Mutations in a minibinder against the Pam3 plug gp18 domain

The target was the cyanophage baseplate Pam3 plug gp18 domain-containing protein from Desulfovibrionales.

Target sequence: MRYVIPLTPEPQRFSIVLAGRELLLAVRWMDAPEGGWLLDMADAEGVPLVSGIPLVAGCDLLEPYAYLGLGGALLLSGDEPPSPDTLGRGVDLLFEVADHG

Starting binder sequence: LPVSEENKRTFRNAVKRIEEENLLQETVYIVMTKEEMEALLRYAIKRYGKKYDITAEFVPGGGFVQIRFRRNPWFQ

Structure prediction before any mutation:
């Protein structure tokens, strides 16, 4: 199952329930030569879990953080990282959960 | 239709964040059915509707429901 996480092409914060776990997500832009969109994650109490995850295509963004046990993968749609104009506007953030039946 | 305790806690956390950070609104995304969304919205309006304007709608292309709590400027 793949679920679209609805983003806009702007810095934003919201809470979201992923696989039964409430998280606070923040998306921010790092204006630097190697910069781009970054994802920060905190628990329901606001305690940081991971900060500065680059939104890149072609991989599970949570793979380095498997110890968090978030119950799924975070992916970008397509093969290109989001630009300042394309986040949520052609480049979507997806939550993928394995079908357990 | 009963509302899950997990969803009730998520709403308490959202309201807590609005109050503690003095926010105008808070947005929550949860995957649920239409029936669950309607039950949850009725619960939320009954519990919080005096102080907050609460809306819920399905996100296009996904299974998420977007729930928004907006501070009602006329609350007492």
């Amino acid at each position: 199952m793949r679920y679209v996480i609805p983003l806009t092409p702007e810095p934003q914060r919201f809470s979201i329930v992923l696989a039964g776990r409430e998280l606070l997500l923040a998306v921010r832009w790092m204006d630097a030569p190697e910069g781009g969109w970054l994802l920060d994650m905190a628990d329901a109490e606001g305690v940081p879990l991971v900060s500065g995850i680059p939104l890149v295509a072609g991989c599970d963004l949570l793979e380095p953080y498997a110890y968090l046990g978030l119950g799924g993968a975070l992916l970008l749609s397509g093969d290109e990282p989001p630009s300042p104009d394309t986040l949520g506007r052609g480049v979507d953030l997806l939550f993928e959960v394995a079908d357990h039946g | 239709l009963p509302v899950s305790e997990e969803n009730k806690r998520t709403f308490r956390n959202a309201v807590k964040r609005i109050e503690e950070e003095n926010l105008l609104q808070e947005t929550v995304y949860i995957v649920m059915t239409k029936e669950e969304m309607e039950a949850l919205l009725r619960y939320a309006i009954k519990r919080y509707g005096k102080k907050y304007d609460i809306t819920a709608e399905f996100v296009p292309g996904g299974g998420f429901v977007q729930i928004r709590f907006r501070r009602n400027p006329w609350f007492q």

Every structure and every effect reported here came from computational prediction rather than measurement.

The first mutant was T33S/L40S. Binder Thr33, in a loop, and Leu40, in helix 2, had no consistent contact with the target. Grafting the pair onto the starting design improved its predicted grip, and the mutant became the parent sequence. Neither serine engaged the target, so the contacts did not explain the gain.

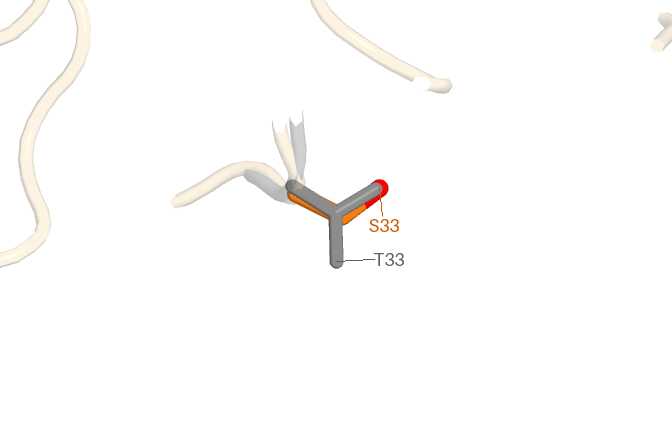
T33S, with no target residue near enough to draw; in the close-ups, old side chains are gray, new ones orange and target residues blue. Only one of the repeated predictions is pictured each time, with dashes for its possible hydrogen bonds; the discussion ignores those that don't recur across predictions.

E26W/T27I changed strand 1, where Glu26 formed a salt bridge with target Arg13 and Thr27 shared a backbone hydrogen bond with target Ser15. Predicted affinity improved greatly, and both mutations were carried forward. Trp26 lay against target Arg13, Phe14 and Ser15 and hydrogen-bonded to the serine, while Ile27 kept the backbone pairing. Binder Arg17 lost its bonds to target Ser15 and Glu22. The broad indole probably repaid those losses by covering more of the target strand, although Ile27, well suited to a strand, may have contributed.

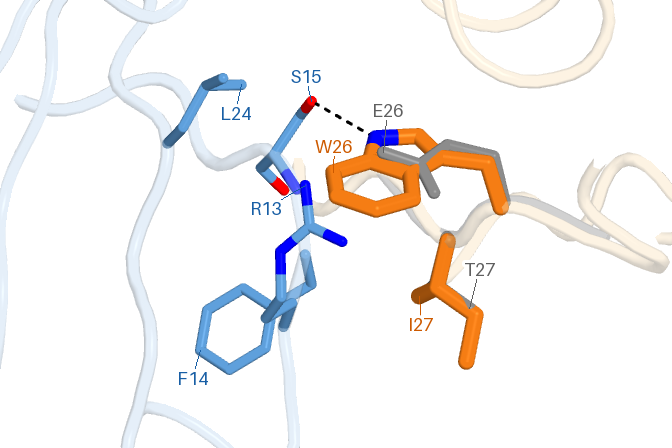
E26W/T27I beside target Arg13, Phe14, Ser15 and Leu24.

In E21D/G61V, helix 1 residue Glu21 had formed a salt bridge with target Arg13, and loop residue Gly61 had grazed target Val4. The mutant was expected to bind about as strongly as the parent sequence, which was retained. The shorter Asp21 lost the bridge, and Val61 took over from binder Val59 against target Pro6. Binder Tyr29 gained a hydrogen bond to that proline's backbone, and Arg17 recovered its bonds to target Ser15 and Glu22. Either the bridge mattered little or these gains offset it.

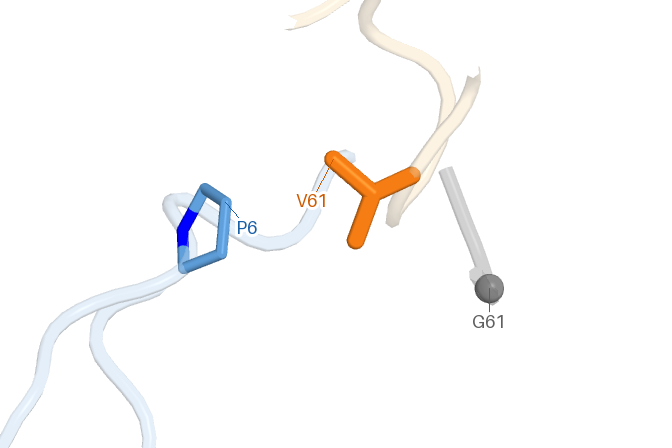
G61V near target Pro6, with the old binder laid onto the new pose.

N13D/W26R replaced Asn13 in helix 1, a hydrogen-bond partner of target Glu22, and the tryptophan covering target Arg13 to Ser15. This was a weaker predicted binder than the parent sequence and was dropped. Arg26 still contacted target Phe14 and Ser15, but it put a positive charge beside target Arg13, just as Asp13 put a negative one beside target Glu22. Either repulsion could have accounted for the loss.

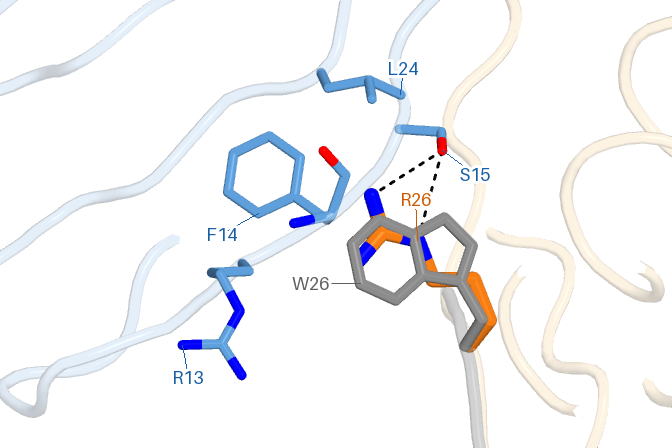
W26R with target Arg13, Phe14, Ser15 and Leu24.

W26L/I30V altered two strand 1 residues, Trp26 over target Arg13 to Ser15 and Ile30 against target Val17. The pair loosened the modelled grip and was not kept. Val30 still reached target Val17, whereas Leu26 only brushed the surface the tryptophan had covered. That suggested hydrophobicity alone was insufficient at position 26, since leucine lacks both the flat face and the hydrogen-bond donor of an indole.

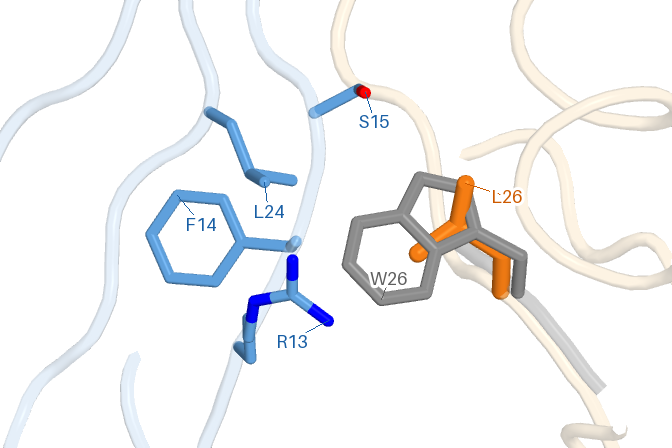
W26L with target Arg13, Phe14, Ser15 and Leu24.

Next came V28M/F64G. Val28 in strand 1 rested on target Ser15, and Phe64 in strand 3 sat in a hydrophobic patch of target Tyr3, Val4, Ile5, Ile16 and Leu18. Computed affinity fell sharply, and the parent sequence stood. Met28 preserved the serine contact, but Gly64 made no lasting contact with the patch. Removal of the ring was the likelier cause, and glycine may also have made the strand less stable.

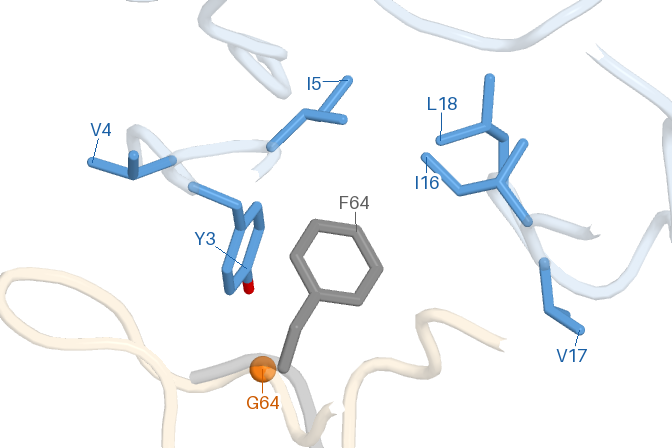
F64G facing target Tyr3, Val4, Ile5, Ile16, Val17 and Leu18.

I30V/F64Y shortened the side chain on target Val17 and added a hydroxyl to the ring in that hydrophobic patch. So edited, the binder was predicted to bind about as strongly, and the parent sequence was retained. Val30 held its contact, and Tyr64 lay against target Tyr3 and Ile16 while hydrogen-bonding to the backbone of target Val17. The new bond may have compensated for narrower packing. The apparent tolerance of Val30 also pointed to Leu26 as the liability in W26L/I30V.

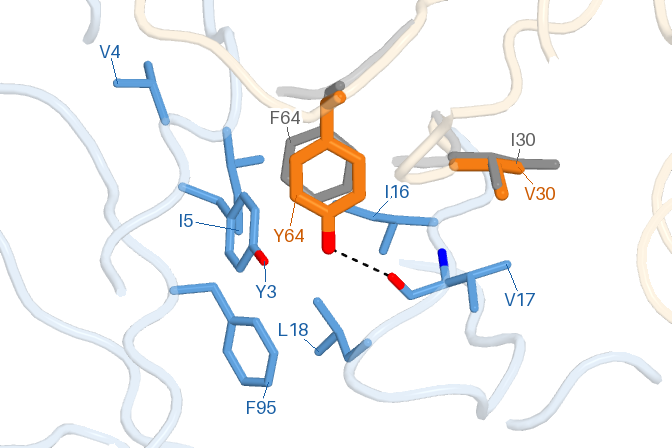
I30V/F64Y among target Tyr3, Val4, Ile5, Ile16, Val17, Leu18 and Phe95.

W26D/Y29V exchanged two aromatics on strand 1. Trp26 covered target Arg13 to Ser15, while Tyr29 touched target Pro6, Phe14 and Ile16 and paired its backbone with target Ser15 and Val17. The mutant was a far weaker binder in the prediction and was discarded. Asp26 found no steady partner, despite a charge complementary to target Arg13. Val29 kept the tyrosine's partners, and nearby binder contacts with target Ser15 and Ala44 were rearranged or lost. Losing the indole probably hurt, and the smaller valine may have added to the cost.

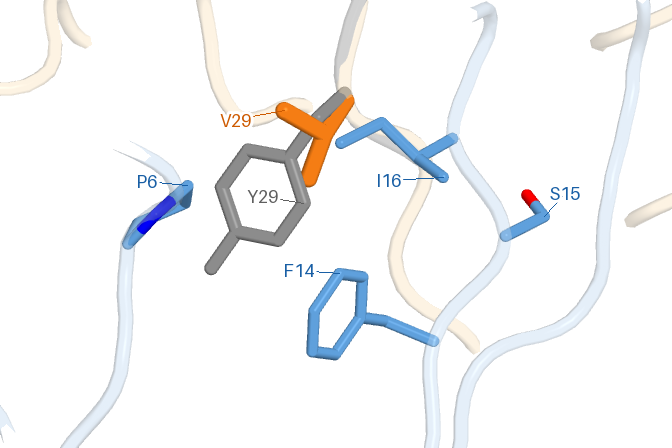
Y29V with target Pro6, Phe14, Ser15 and Ile16.

R17H/V28H involved Arg17 of helix 1, which leaned on target Leu24, hydrogen-bonded to the backbone of target Ala44 and lay near the like-charged target Arg13. Val28 touched target Ser15. The mutations left the predicted grip essentially unchanged and were not adopted. His17 kept only the leucine contact, His28 hydrogen-bonded to the serine, and binder Thr10 lost its hydrogen bond to target Glu22. Reduced repulsion and the new bond plausibly balanced the losses.

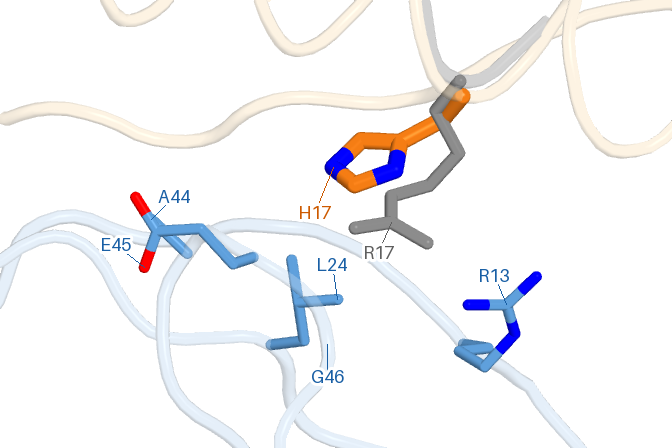
R17H near target Arg13, Leu24, Ala44, Glu45 and Gly46.

E21Q/G63F changed the glutamate paired with target Arg13 and a loop glycine that skimmed target Tyr3. Predicted affinity was greatly reduced, and the mutant was set aside. It could not be placed reliably on the target, so there were no new contacts to interpret. Because the Glu21 bridge had been lost before without a net penalty, a bulky ring in the loop next to binder Phe64 was the stronger suspect, though an unproven one.

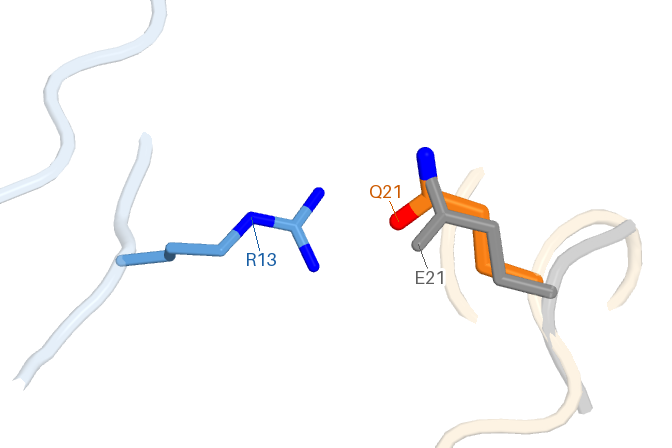
E21Q near target Arg13, with the mutant laid onto the earlier design's pose.

In T10V/S40A, Thr10 of helix 1 had touched and hydrogen-bonded to target Glu22, while Ser40 lay outside the interface. The mutant was expected to bind about as well as the parent sequence and did not replace it. Val10 stayed against the glutamate without the hydrogen bond, and Ala40 made no contact. The threonine hydroxyl therefore seemed dispensable.

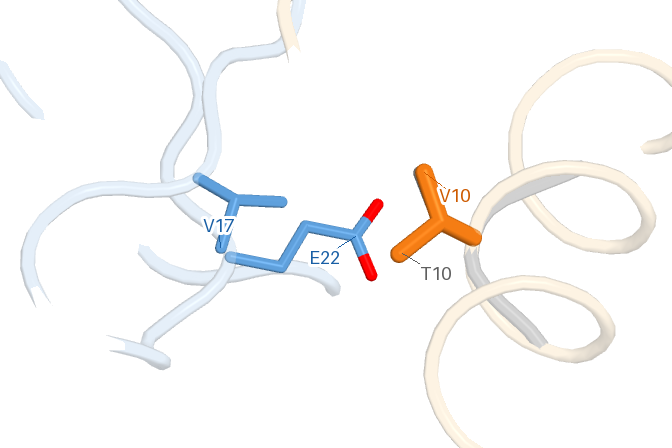
T10V beside target Val17 and Glu22.

V59M/G63N modified the loop before strand 3, where Val59 rested on target Pro6 and Gly63 lightly touched target Tyr3. This was a stronger predicted binder, and it became the parent sequence. Met59 remained on the proline, Asn63 made glancing contact with target Met1 and Tyr3, and binder Phe64 now reached target Pro6 as well. The altered loop may have seated the phenylalanine better, but neither mutation could be credited alone.

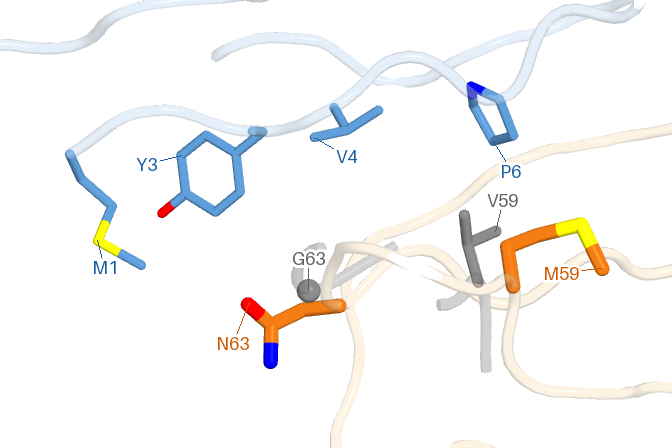
V59M/G63N with target Met1, Tyr3, Val4 and Pro6.

R47K/F75H changed Arg47 in helix 2 and Phe75 in a loop near the C terminus, neither of which engaged the target. Introducing them left the modelled grip much as it was, and the parent sequence stayed. Lys47 and His75 were likewise off the interface, consistent with the lack of effect.

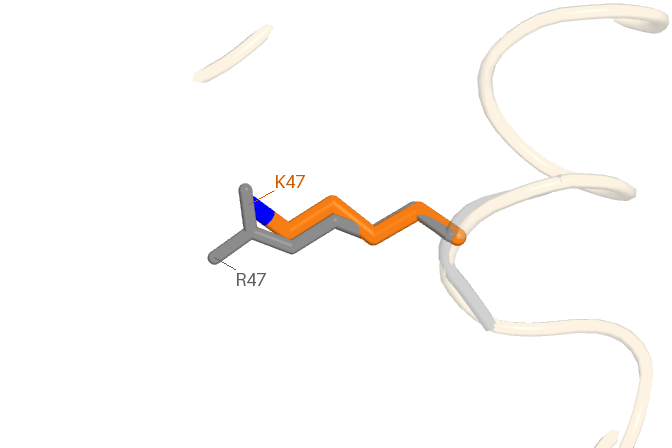
R47K, with no target residue close enough to draw.

I27Y/F64W enlarged Ile27, which touched target Phe14 and paired with the backbone of target Ser15, and Phe64, which covered target Tyr3 to Pro6 and Ile16. Computed affinity declined, and neither mutation was kept. Tyr27 held the backbone bond but lost target Phe14. Trp64 gained target Val17 and Leu18 and a hydrogen bond to the backbone of target Val4, while leaving target Ile5. The larger ring may have fitted less comfortably despite its reach, or the cost may have lain at position 27.

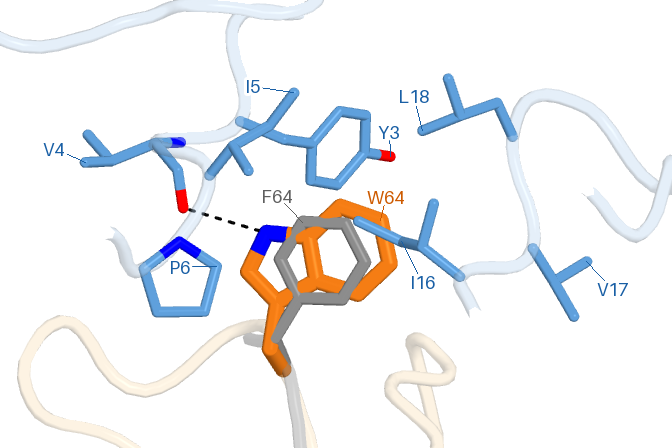
F64W among target Tyr3, Val4, Ile5, Pro6, Ile16, Val17 and Leu18.

T10Y/W26E replaced the threonine bonded to target Glu22 and returned position 26, over target Arg13 to Ser15, to glutamate. The mutant was predicted to bind less strongly and was dropped. Tyr10 touched target Val17 and Glu22, while binder Ile30 lost that valine. Glu26 restored the salt bridge with target Arg13, and binder Arg17 traded target Ala44 for Ser15 and Glu22. The original polar network thus appeared to be worth less than the tryptophan's packing, although Tyr10 could have shared the blame.

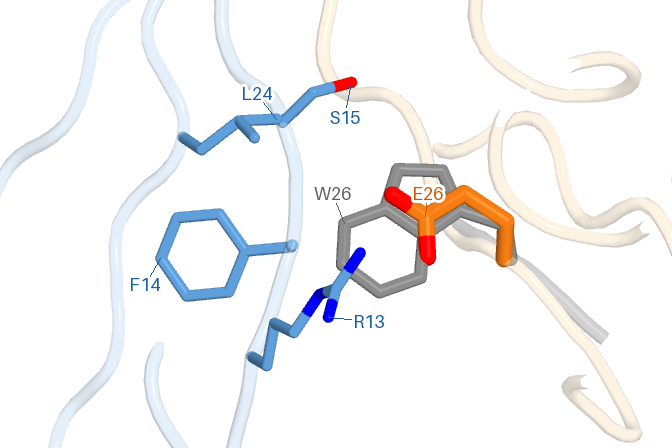
W26E with target Arg13, Phe14, Ser15 and Leu24.

In N13R/M59G, Asn13 had hydrogen-bonded to target Glu22 and Met59 had lain on target Pro6. The prediction gave a binder comparable to the parent sequence, which was retained. The binder's new arginine formed salt bridges with target Glu22 and Glu45 and touched target Ala44. Gly59 scarcely reached target Pro6, but binder Pro60 came into contact with it. A gain on the helix may have cancelled a loss in the loop, or both effects may have been small.

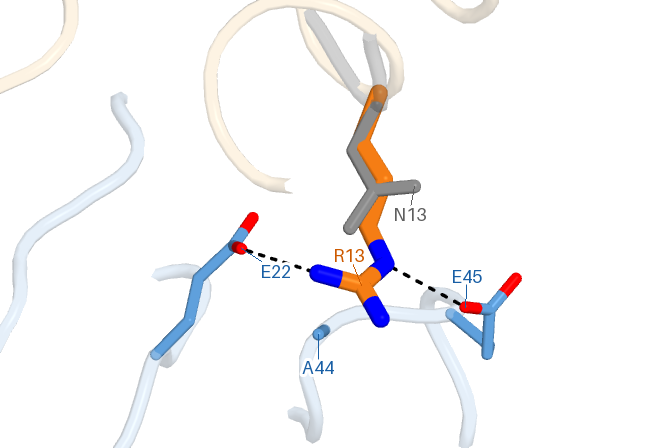
N13R near target Glu22, Ala44 and Glu45.

Y29H/I30T changed neighbours in strand 1, Tyr29 against target Pro6, Phe14 and Ile16, and Ile30 against target Val17. Together they weakened the predicted grip and were not carried forward. Both new residues kept the old partners and the backbone pairing survived, although binder Thr10 lost its hydrogen bond to target Glu22. The contacts explained little, but placing more polar side chains on hydrophobic surface may have been costly.

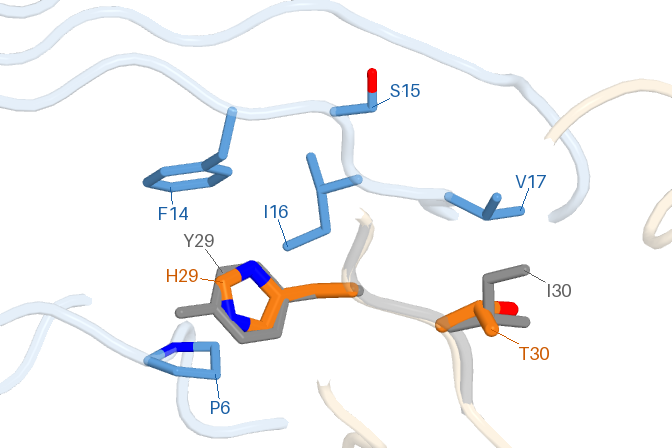
Y29H/I30T along target Pro6, Phe14, Ser15, Ile16 and Val17.

R17Y/Y29H combined the same Tyr29 mutation with replacement of the arginine that contacted target Leu24 and Ala44 near target Arg13. Predicted affinity was about unchanged, and the parent sequence stood. Tyr17 kept both contacts without the like charge, and His29 again retained its partners, while binder Phe64 lost target Ile5. Either histidine was tolerated at position 29, implicating Thr30 in the previous mutant, or Tyr17 made up for it.

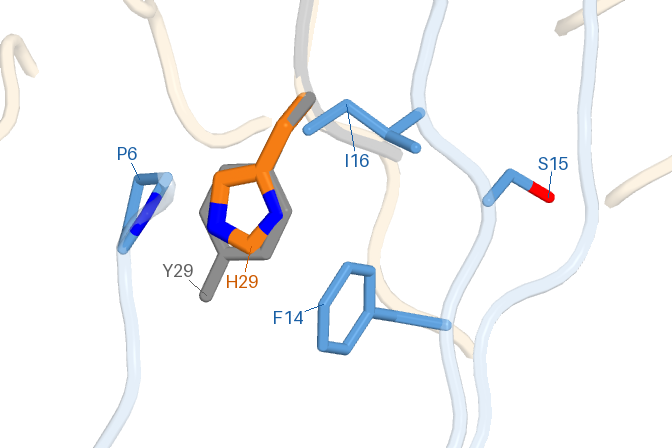
Y29H with target Pro6, Phe14, Ser15 and Ile16.

The best design overall carried E26W/T27I/T33S/L40S/V59M/G63N. It was predicted to bind far better than the starting design, with a confidently modelled interface.

Final binder sequence: LPVSEENKRTFRNAVKRIEEENLLQWIVYIVMSKEEMEASLRYAIKRYGKKYDITAEFMPGGNFVQIRFRRNPWFQ

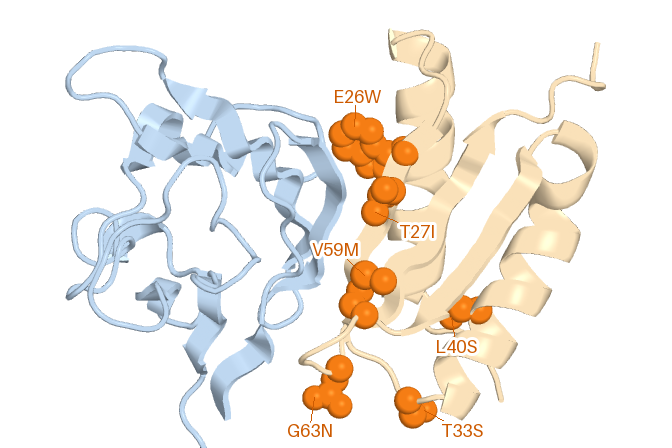
The final complex, with the target pale blue, the binder pale orange and the side chains that differ from the start as orange spheres.

The predictions favored a binder that paired strand 1 with the target's backbone at Ser15 and Val17, through binder positions 27 and 29, and flanked that pairing with aromatic side chains. At position 26 they favored tryptophan across target Arg13 to Ser15, and every mutant that replaced it with arginine, leucine, aspartate or glutamate fared worse. At position 64 they favored phenylalanine on the hydrophobic patch around target Tyr3 and Ile16. Tyrosine was tolerated there, whereas the mutants with tryptophan and especially glycine lost ground. Along strand 1, the best-supported choices were isoleucine at 27, tyrosine or perhaps histidine at 29, and isoleucine or valine at 30. Met59 with Asn63 suited the loop near the target's N terminus.

Helix 1 seemed more permissive, as individual polar contacts at binder positions 10, 13, 17 and 21 were lost or exchanged in mutants with little predicted change. Since mutations always came in pairs, these assignments remained inferences. On that basis, the predictions argued against stripping either aromatic anchor, adding like charges beside target Arg13 or Glu22, making position 30 polar, or putting a bulky ring at 27 or 63.